# Mutations in a minibinder for 4-hydroxybenzoyl-CoA thioesterase

The target is 4-hydroxybenzoyl-CoA thioesterase from Alphaproteobacteria.

Target sequence: MQSFLIREHRIEWGQCDPAGIVFAPRFIDMFAESTILLFEAAGLPRKRDMLAQMGVVGFPLVDLSARFTSPASYGDVVRIEADAPIFGNSSFTIAHRILLGDRLCVEGTEKRVWTVASPGSPSGLRSAPVPQDVRARFAGSQ

Starting binder sequence: EEEIKFSDFITVKIKRNENGDVEIVIVYNEDGRKTRLRLFFPGRKPTREEIYAIIKEALKKLQ

The predicted pose of the binder on its target:
Amino acid sequence: MQSFLIREHRIEWGQCDPAGIVFAPRFIDMFAESTILLFEAAGLPRKRDMLAQMGVVGFPLVDLSARFTSPASYGDVVRIEADAPIFGNSSFTIAHRILLGDRLCVEGTEKRVWTVASPGSPSGLRSAPVPQDVRARFAGSQ
Amino acid sequence: EEEIKFSDFITVKIKRNENGDVEIVIVYNEDGRKTRLRLFFPGRKPTREEIYAIIKEALKKLQ
């Protein structure tokens, strides 16, 4: 099994439509949360501390694909899996799965860009190469 | 197939095949920044209202 992060989540009513079925964008929120937690699990600072400690402003999304194959309902306990990132130069891609038992509810990928503060640029931001020490935290995943 | 130009920066394409599968593709492009969301619903038949609600919430994630 190649998952880097695995967690359980009980589906809350606020995540569901009136029929009690998870509203698809809430699964996408779960992907984003897993990405934040994945870097924390790898030993990086919490997202709110990354600017001060690393100069990292965030990881804007540039591509997301998701297949919604089976519904999940209010009160279900789903398993949320995220693989180690596949790094490009300034980007990374994370595959996600959300399962109910053995049934796949949704699978998808996020592609995001390593973004740092750049005070001299017009936006104050720029893409930057993912640091080697960050990449090393996921060694053996490729 | 349906295309919606939500704004100068946002285009949404909605495809439905014969089986009722739905694909929603949202492209955000502002000042050279491009983000694409591809949401595929095999075997599901979301209503028009559901599709627009999904688009609205997905757009918030691009902000």

Every structure and binding effect described here is predicted, and none has been measured.

The first mutant carries T35Y and L39F, both in the binder's fourth strand. T35 hydrogen-bonds to the backbone of target L61 and touches target L61 and V62, while L39 lies against target I28 and F68. In the prediction, the mutant comes out far behind its parent, the best design so far and here the starting binder. Both aromatic rings keep those neighbours, but the hydrogen bond is lost. That loss or crowding by the larger side chains could be responsible, and neither mutation is kept.

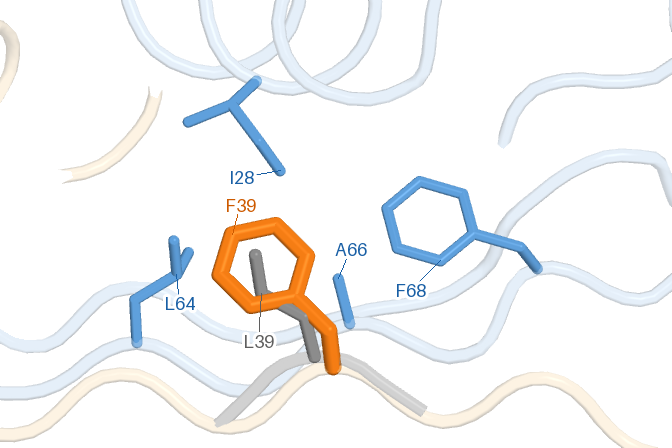
Binder L39F beside target I28, L64, A66 and F68, with the old side chain gray, the new one orange and target residues blue. The close-ups each come from a single predicted structure, whose polar contacts are dashed; only those that persist from model to model count as bonds in the text.

E57I changes a glutamate in the binder's helix that touches target F23 and P25 and forms a salt bridge with target R26. This mutant comes out ahead in the prediction and becomes the parent. The binder shifts, and I57 gives up the salt bridge to lie against target P25, I28 and D29. Binder E49 and E50 now reach target F23, with E50 also meeting P25, although binder L39, I54 and K61 lose some contact. Isoleucine probably suits the nonpolar surface of target P25 and I28, and the repositioned helix may contribute too.

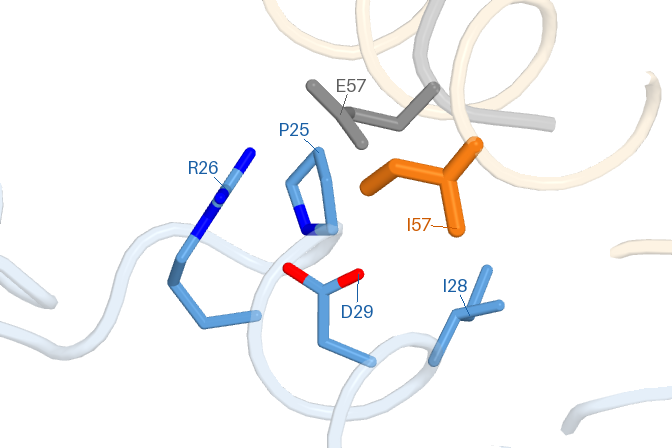
Binder E57I near target P25, R26, I28 and D29, with the old binder laid onto the new pose.

K34Q and P42V alter the fourth strand and the loop after it. K34 only grazes target V62, and P42 rests on target F68 and T69. The prediction puts the pair ahead, so both join E57I in the parent. Q34 remains peripheral, whereas V42 touches target R67 and T69 and forms a backbone hydrogen bond with target F68. Binder L39 also gains contact with target I28 and A66. Proline lacks a backbone NH, so replacing it plausibly extends the pairing between binder and target strands, though neither mutation is tested alone.

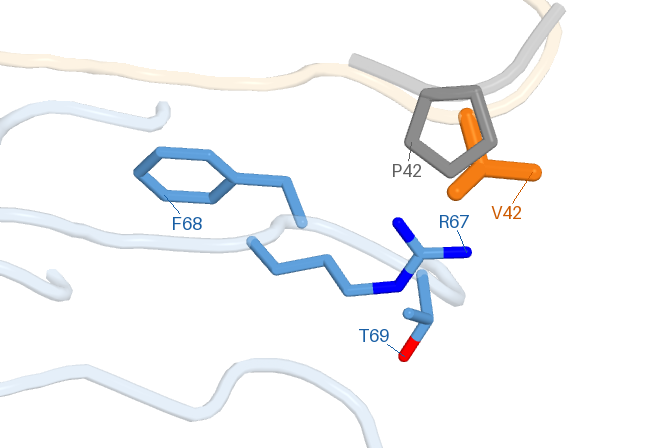
Binder P42V with target R67, F68 and T69.

L39Y and F41Y place tyrosines on the same face of the strand. L39 sits among target I28, L64, A66 and F68, and F41 touches target A24 and F68. The mutant falls far behind in the prediction. The tyrosines keep these neighbours, but the binder's helix loses contacts with target A24 and P25, and binder Q63 loses its hydrogen bond to target R112. This nonpolar patch may accommodate extra bulk and hydroxyl groups poorly.

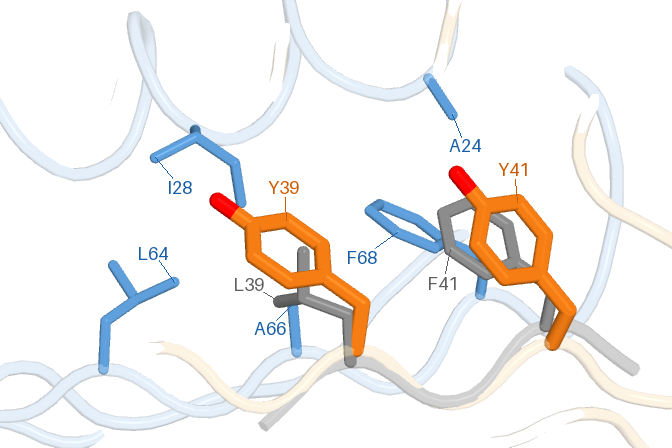
Binder L39Y and F41Y among target A24, I28, L64, A66 and F68.

F40H replaces a strand residue whose backbone pairs with target A66 and F68 and whose ring lies along target R67. Mutant and parent come out about level in the prediction, and the parent stays. Histidine preserves these interactions, although binder L39 loses touch with target I28 and A66. Backbone bonds need no particular side chain, and either flat ring seems able to rest against the arginine.

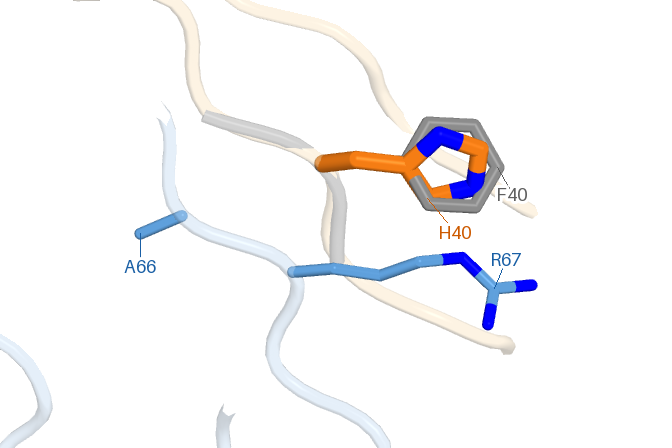
Binder F40H beside target A66 and R67.

The next mutant combines F40H, beside target R67, with A58M, at a helix position that has no steady target contact. The predicted result is essentially a tie, and neither mutation is adopted. H40 adds a hydrogen bond to target R67 and binder K61 gains a backbone bond with target L61, but binder L39 and I57 both lose target I28. M58 finds no steady partner, and the gains and losses elsewhere may cancel.

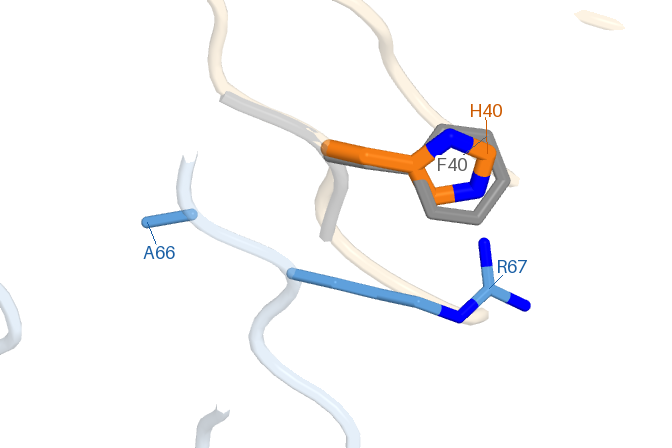
Binder F40H in the double mutant, with target A66 and R67.

R33M and R44S remove arginines at the margins: R33, in the strand, brushes target L61, and R44, in the loop, brushes target A24. This mutant comes out behind in the prediction. M33 makes only glancing contact with target P60, S44 has no steady contact, and binder R38 loses its salt bridge to target D63. The mutated residues' own contacts do not explain the result, so the effect may be indirect.

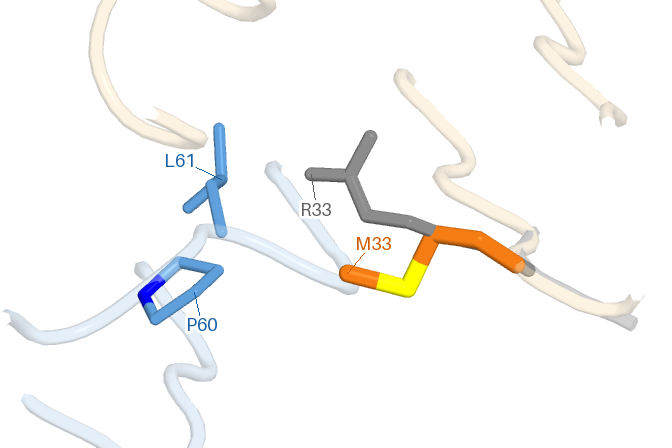
Binder R33M near target P60 and L61.

R38W and F41L both fall in the strand. R38 pairs through its backbone with target L64 and A66, touches S65 and forms the salt bridge to D63, while F41 spans target A24 and F68. The prediction leaves this mutant far behind. W38 retains the backbone bonds but cannot form the salt bridge, and L41 reaches only target F68. Lost charge pairing and poorer coverage of the nonpolar patch are both plausible causes.

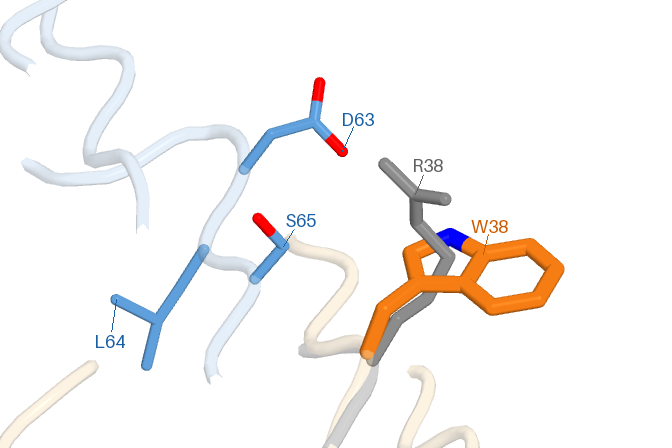
Binder R38W with target D63, L64 and S65.

F41Y is next paired with I57F. In the parent, F41 meets target A24 and F68, and I57 meets target P25 and I28. The combination ends up far behind in the prediction. Y41 keeps its neighbours, but F57 loses target P25, and binder E50 loses packing against target A24. The latter loss also accompanies the earlier F41Y mutant, suggesting that the hydroxyl disturbs this corner, although the larger ring at binder position 57 may also fit poorly.

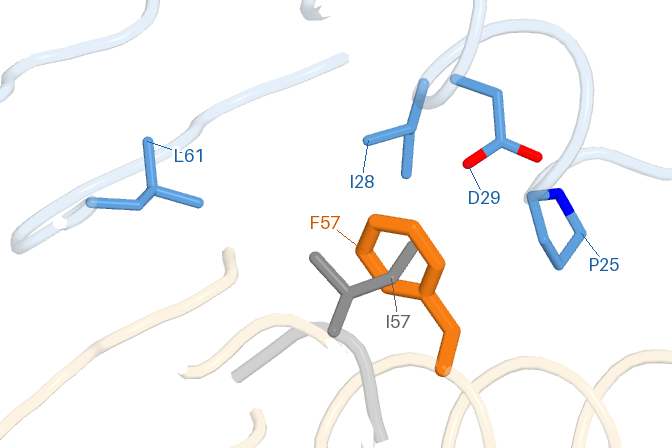
Binder I57F with target P25, I28, D29 and L61.

P46L changes a loop proline shortly before the binder's helix, with no steady target contact. In the prediction it comes out behind the parent. L46 has no steady contact either, yet the binder shifts: its K61 gains a salt bridge to target D29 while approaching the like-charged target R26, and its R38 loses the bridge to target D63. The rigid proline may help set the helix in position relative to the strand.

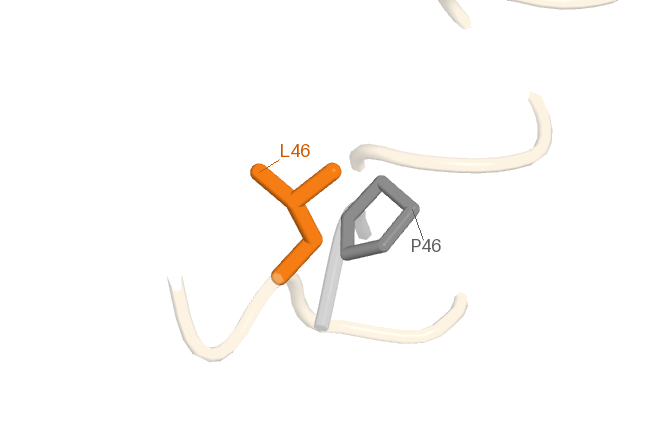
Binder P46L, with the old binder laid onto the new pose and no target residue close enough to draw.

L37E puts a charge in place of a strand leucine that rests against target L64. The mutant lands far behind in the prediction. E37 still touches target L64, but neighbouring binder R38 loses its interactions with target D63 and S65. The likely cost is that of drawing a carboxylate out of water and against a hydrocarbon side chain that offers it no polar partner.

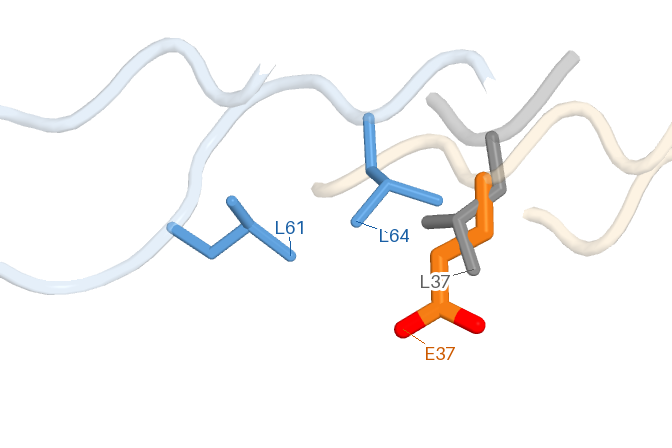
Binder L37E beside target L61 and L64.

E50L replaces a helix glutamate that lies across target F23, A24 and P25 and hydrogen-bonds to the backbone of A24. The prediction places it far behind. L50 touches only target F23, the binder shifts, and binder E49 and A53 lose contact with target F23 and P25, respectively. The glutamate appears to anchor the helix through a hydrogen bond that a leucine side chain cannot make.

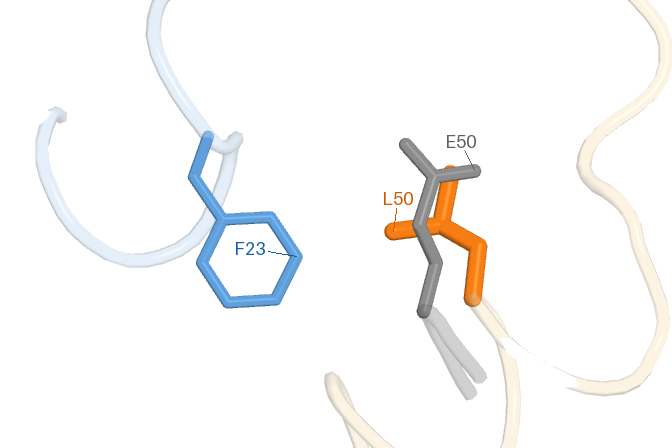
Binder E50L beside target F23, with the old binder laid onto the new pose.

T47E and E50I change a loop threonine that skims target F23 and the glutamate bonded to target A24. Together they come out behind in the prediction. E47 has no steady contact, and I50 keeps target F23 and P25 but loses A24 and the hydrogen bond. Binder L39 also loses much of its packing. Nonpolar contact at binder position 50 seems insufficient to replace the bond, though T47E may affect the outcome.

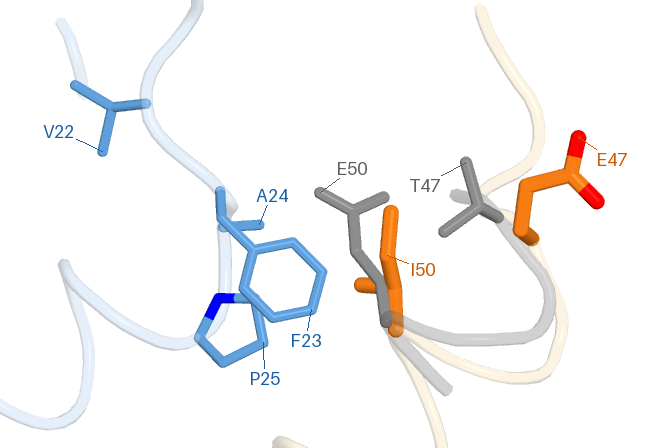
Binder E50I and T47E with target V22, F23, A24 and P25.

E50K reverses the charge facing target F23, A24 and P25, and Q63L changes the binder's terminal residue. Q63 hydrogen-bonds to target R112 and, through its backbone, to target K47 and F59. This mutant is far behind in the prediction. The binder shifts, K50 trades the glutamate's contacts for a salt bridge to target D17, and L63 has no steady contact. The new salt bridge apparently cannot make up for what is lost at the two sites.

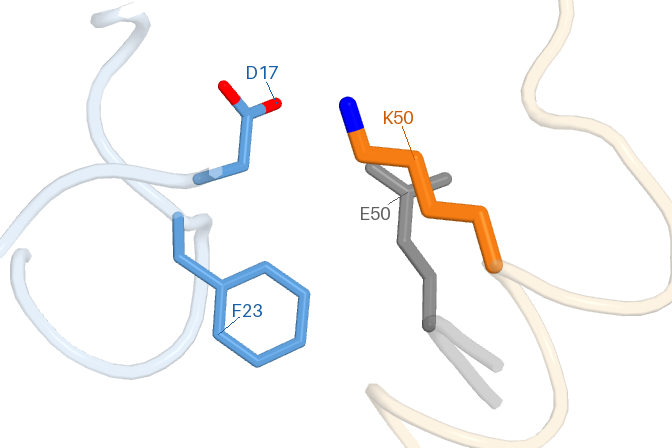
Binder E50K with target D17 and F23, the old binder laid onto the new pose.

E49D and E50D shorten adjacent helix side chains while preserving their charge. E49 touches target F23, and E50 holds its contacts with target F23, A24 and P25. The parent stays ahead in the prediction. D49 has no steady contact, and D50 touches only target P25, without the hydrogen bond. Negative charge alone seems inadequate, probably because aspartate lacks the reach.

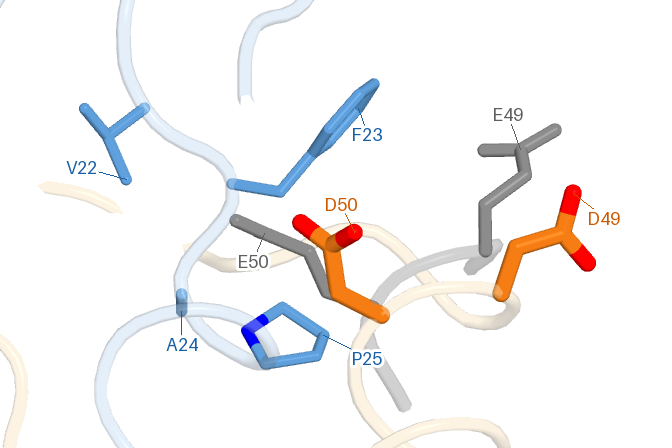
Binder E50D and E49D with target V22, F23, A24 and P25.

Another mutant joins R36E to E50D, again at the residue bonded to target A24. In the strand, R36 pairs with the backbone of target V62 and L64 and forms a salt bridge to target D63. The prediction has this mutant behind the parent. E36 keeps the backbone bonds but loses the bridge, and D50 again reaches only target P25. Either missing polar interaction could account for the setback.

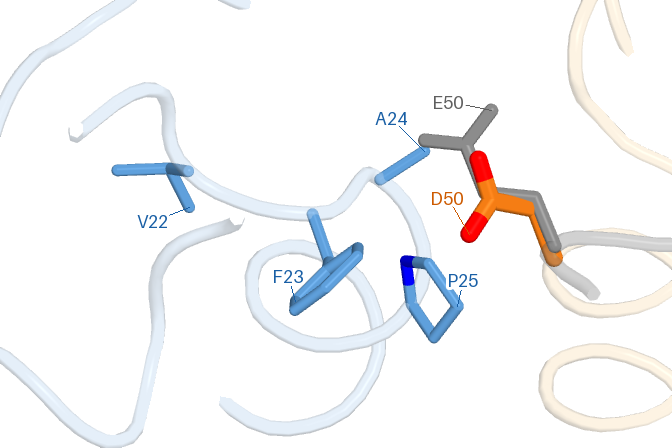
Binder E50D near target V22, F23, A24 and P25.

E50N and K61R replace the glutamate bonded to target A24 and a lysine just beyond the helix that lightly contacts target P60. The mutant comes out behind in the prediction. N50 touches target F23 and P25 without the hydrogen bond, and R61 only grazes target P60 and L125. Binder L39 loses target I28, A66 and F68. Asparagine can form hydrogen bonds but is probably too short here, although its effect is not separated from that of K61R.

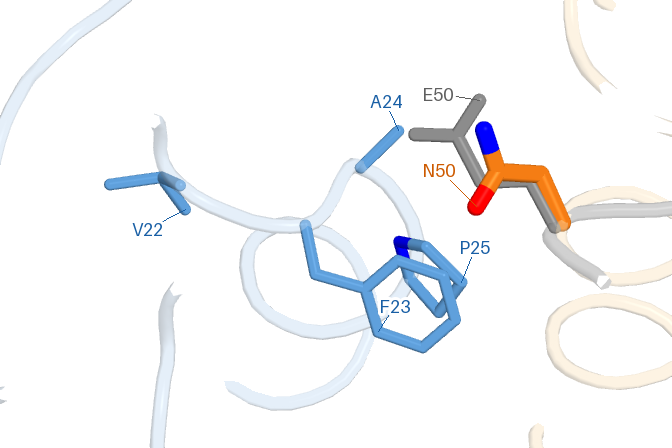
Binder E50N with target V22, F23, A24 and P25.

The best design overall carries K34Q, P42V and E57I. It comes out ahead of the starting binder in the prediction, and its interface is modelled with confidence.

Final binder sequence: EEEIKFSDFITVKIKRNENGDVEIVIVYNEDGRQTRLRLFFVGRKPTREEIYAIIKIALKKLQ

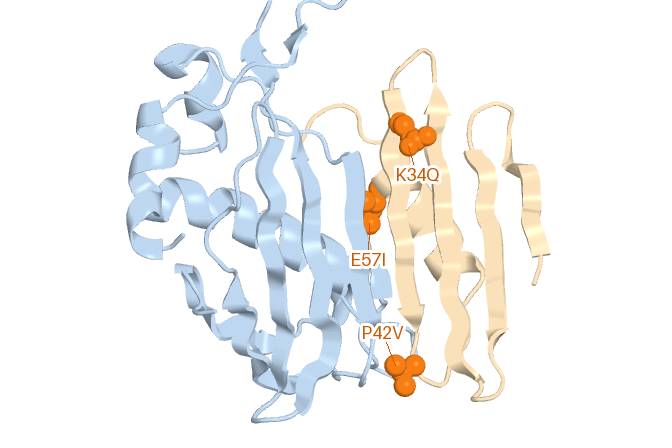
The whole final complex, with the target pale blue, the binder pale orange and the side chains that differ from the start as orange spheres.

Against this target, the predictions favor a binder whose residues 35 to 42 run along target residues 61 to 69, with a backbone NH available at binder position 42. One face of this strand is best kept nonpolar, with binder L37, L39 and F41 covering target A24, I28, L64, A66 and F68. On the other face, binder R36 and R38 pair with target D63, and position 40 accepts phenylalanine or histidine. In the helix, the predictions favor isoleucine at 57, against target P25 and I28, and glutamate at 50, the only residue tried there that bonds to the backbone of target A24. Binder Q63 adds hydrogen bonds at the chain's end.

Single mutations argue most directly against glutamate at binder position 37 and leucine at 46 or 50. Paired mutations argue, less conclusively, against aromatic rings at 35, 39 and 57, tyrosine or leucine at 41, shorter or positive side chains at 50, and removal of the arginines that face target D63.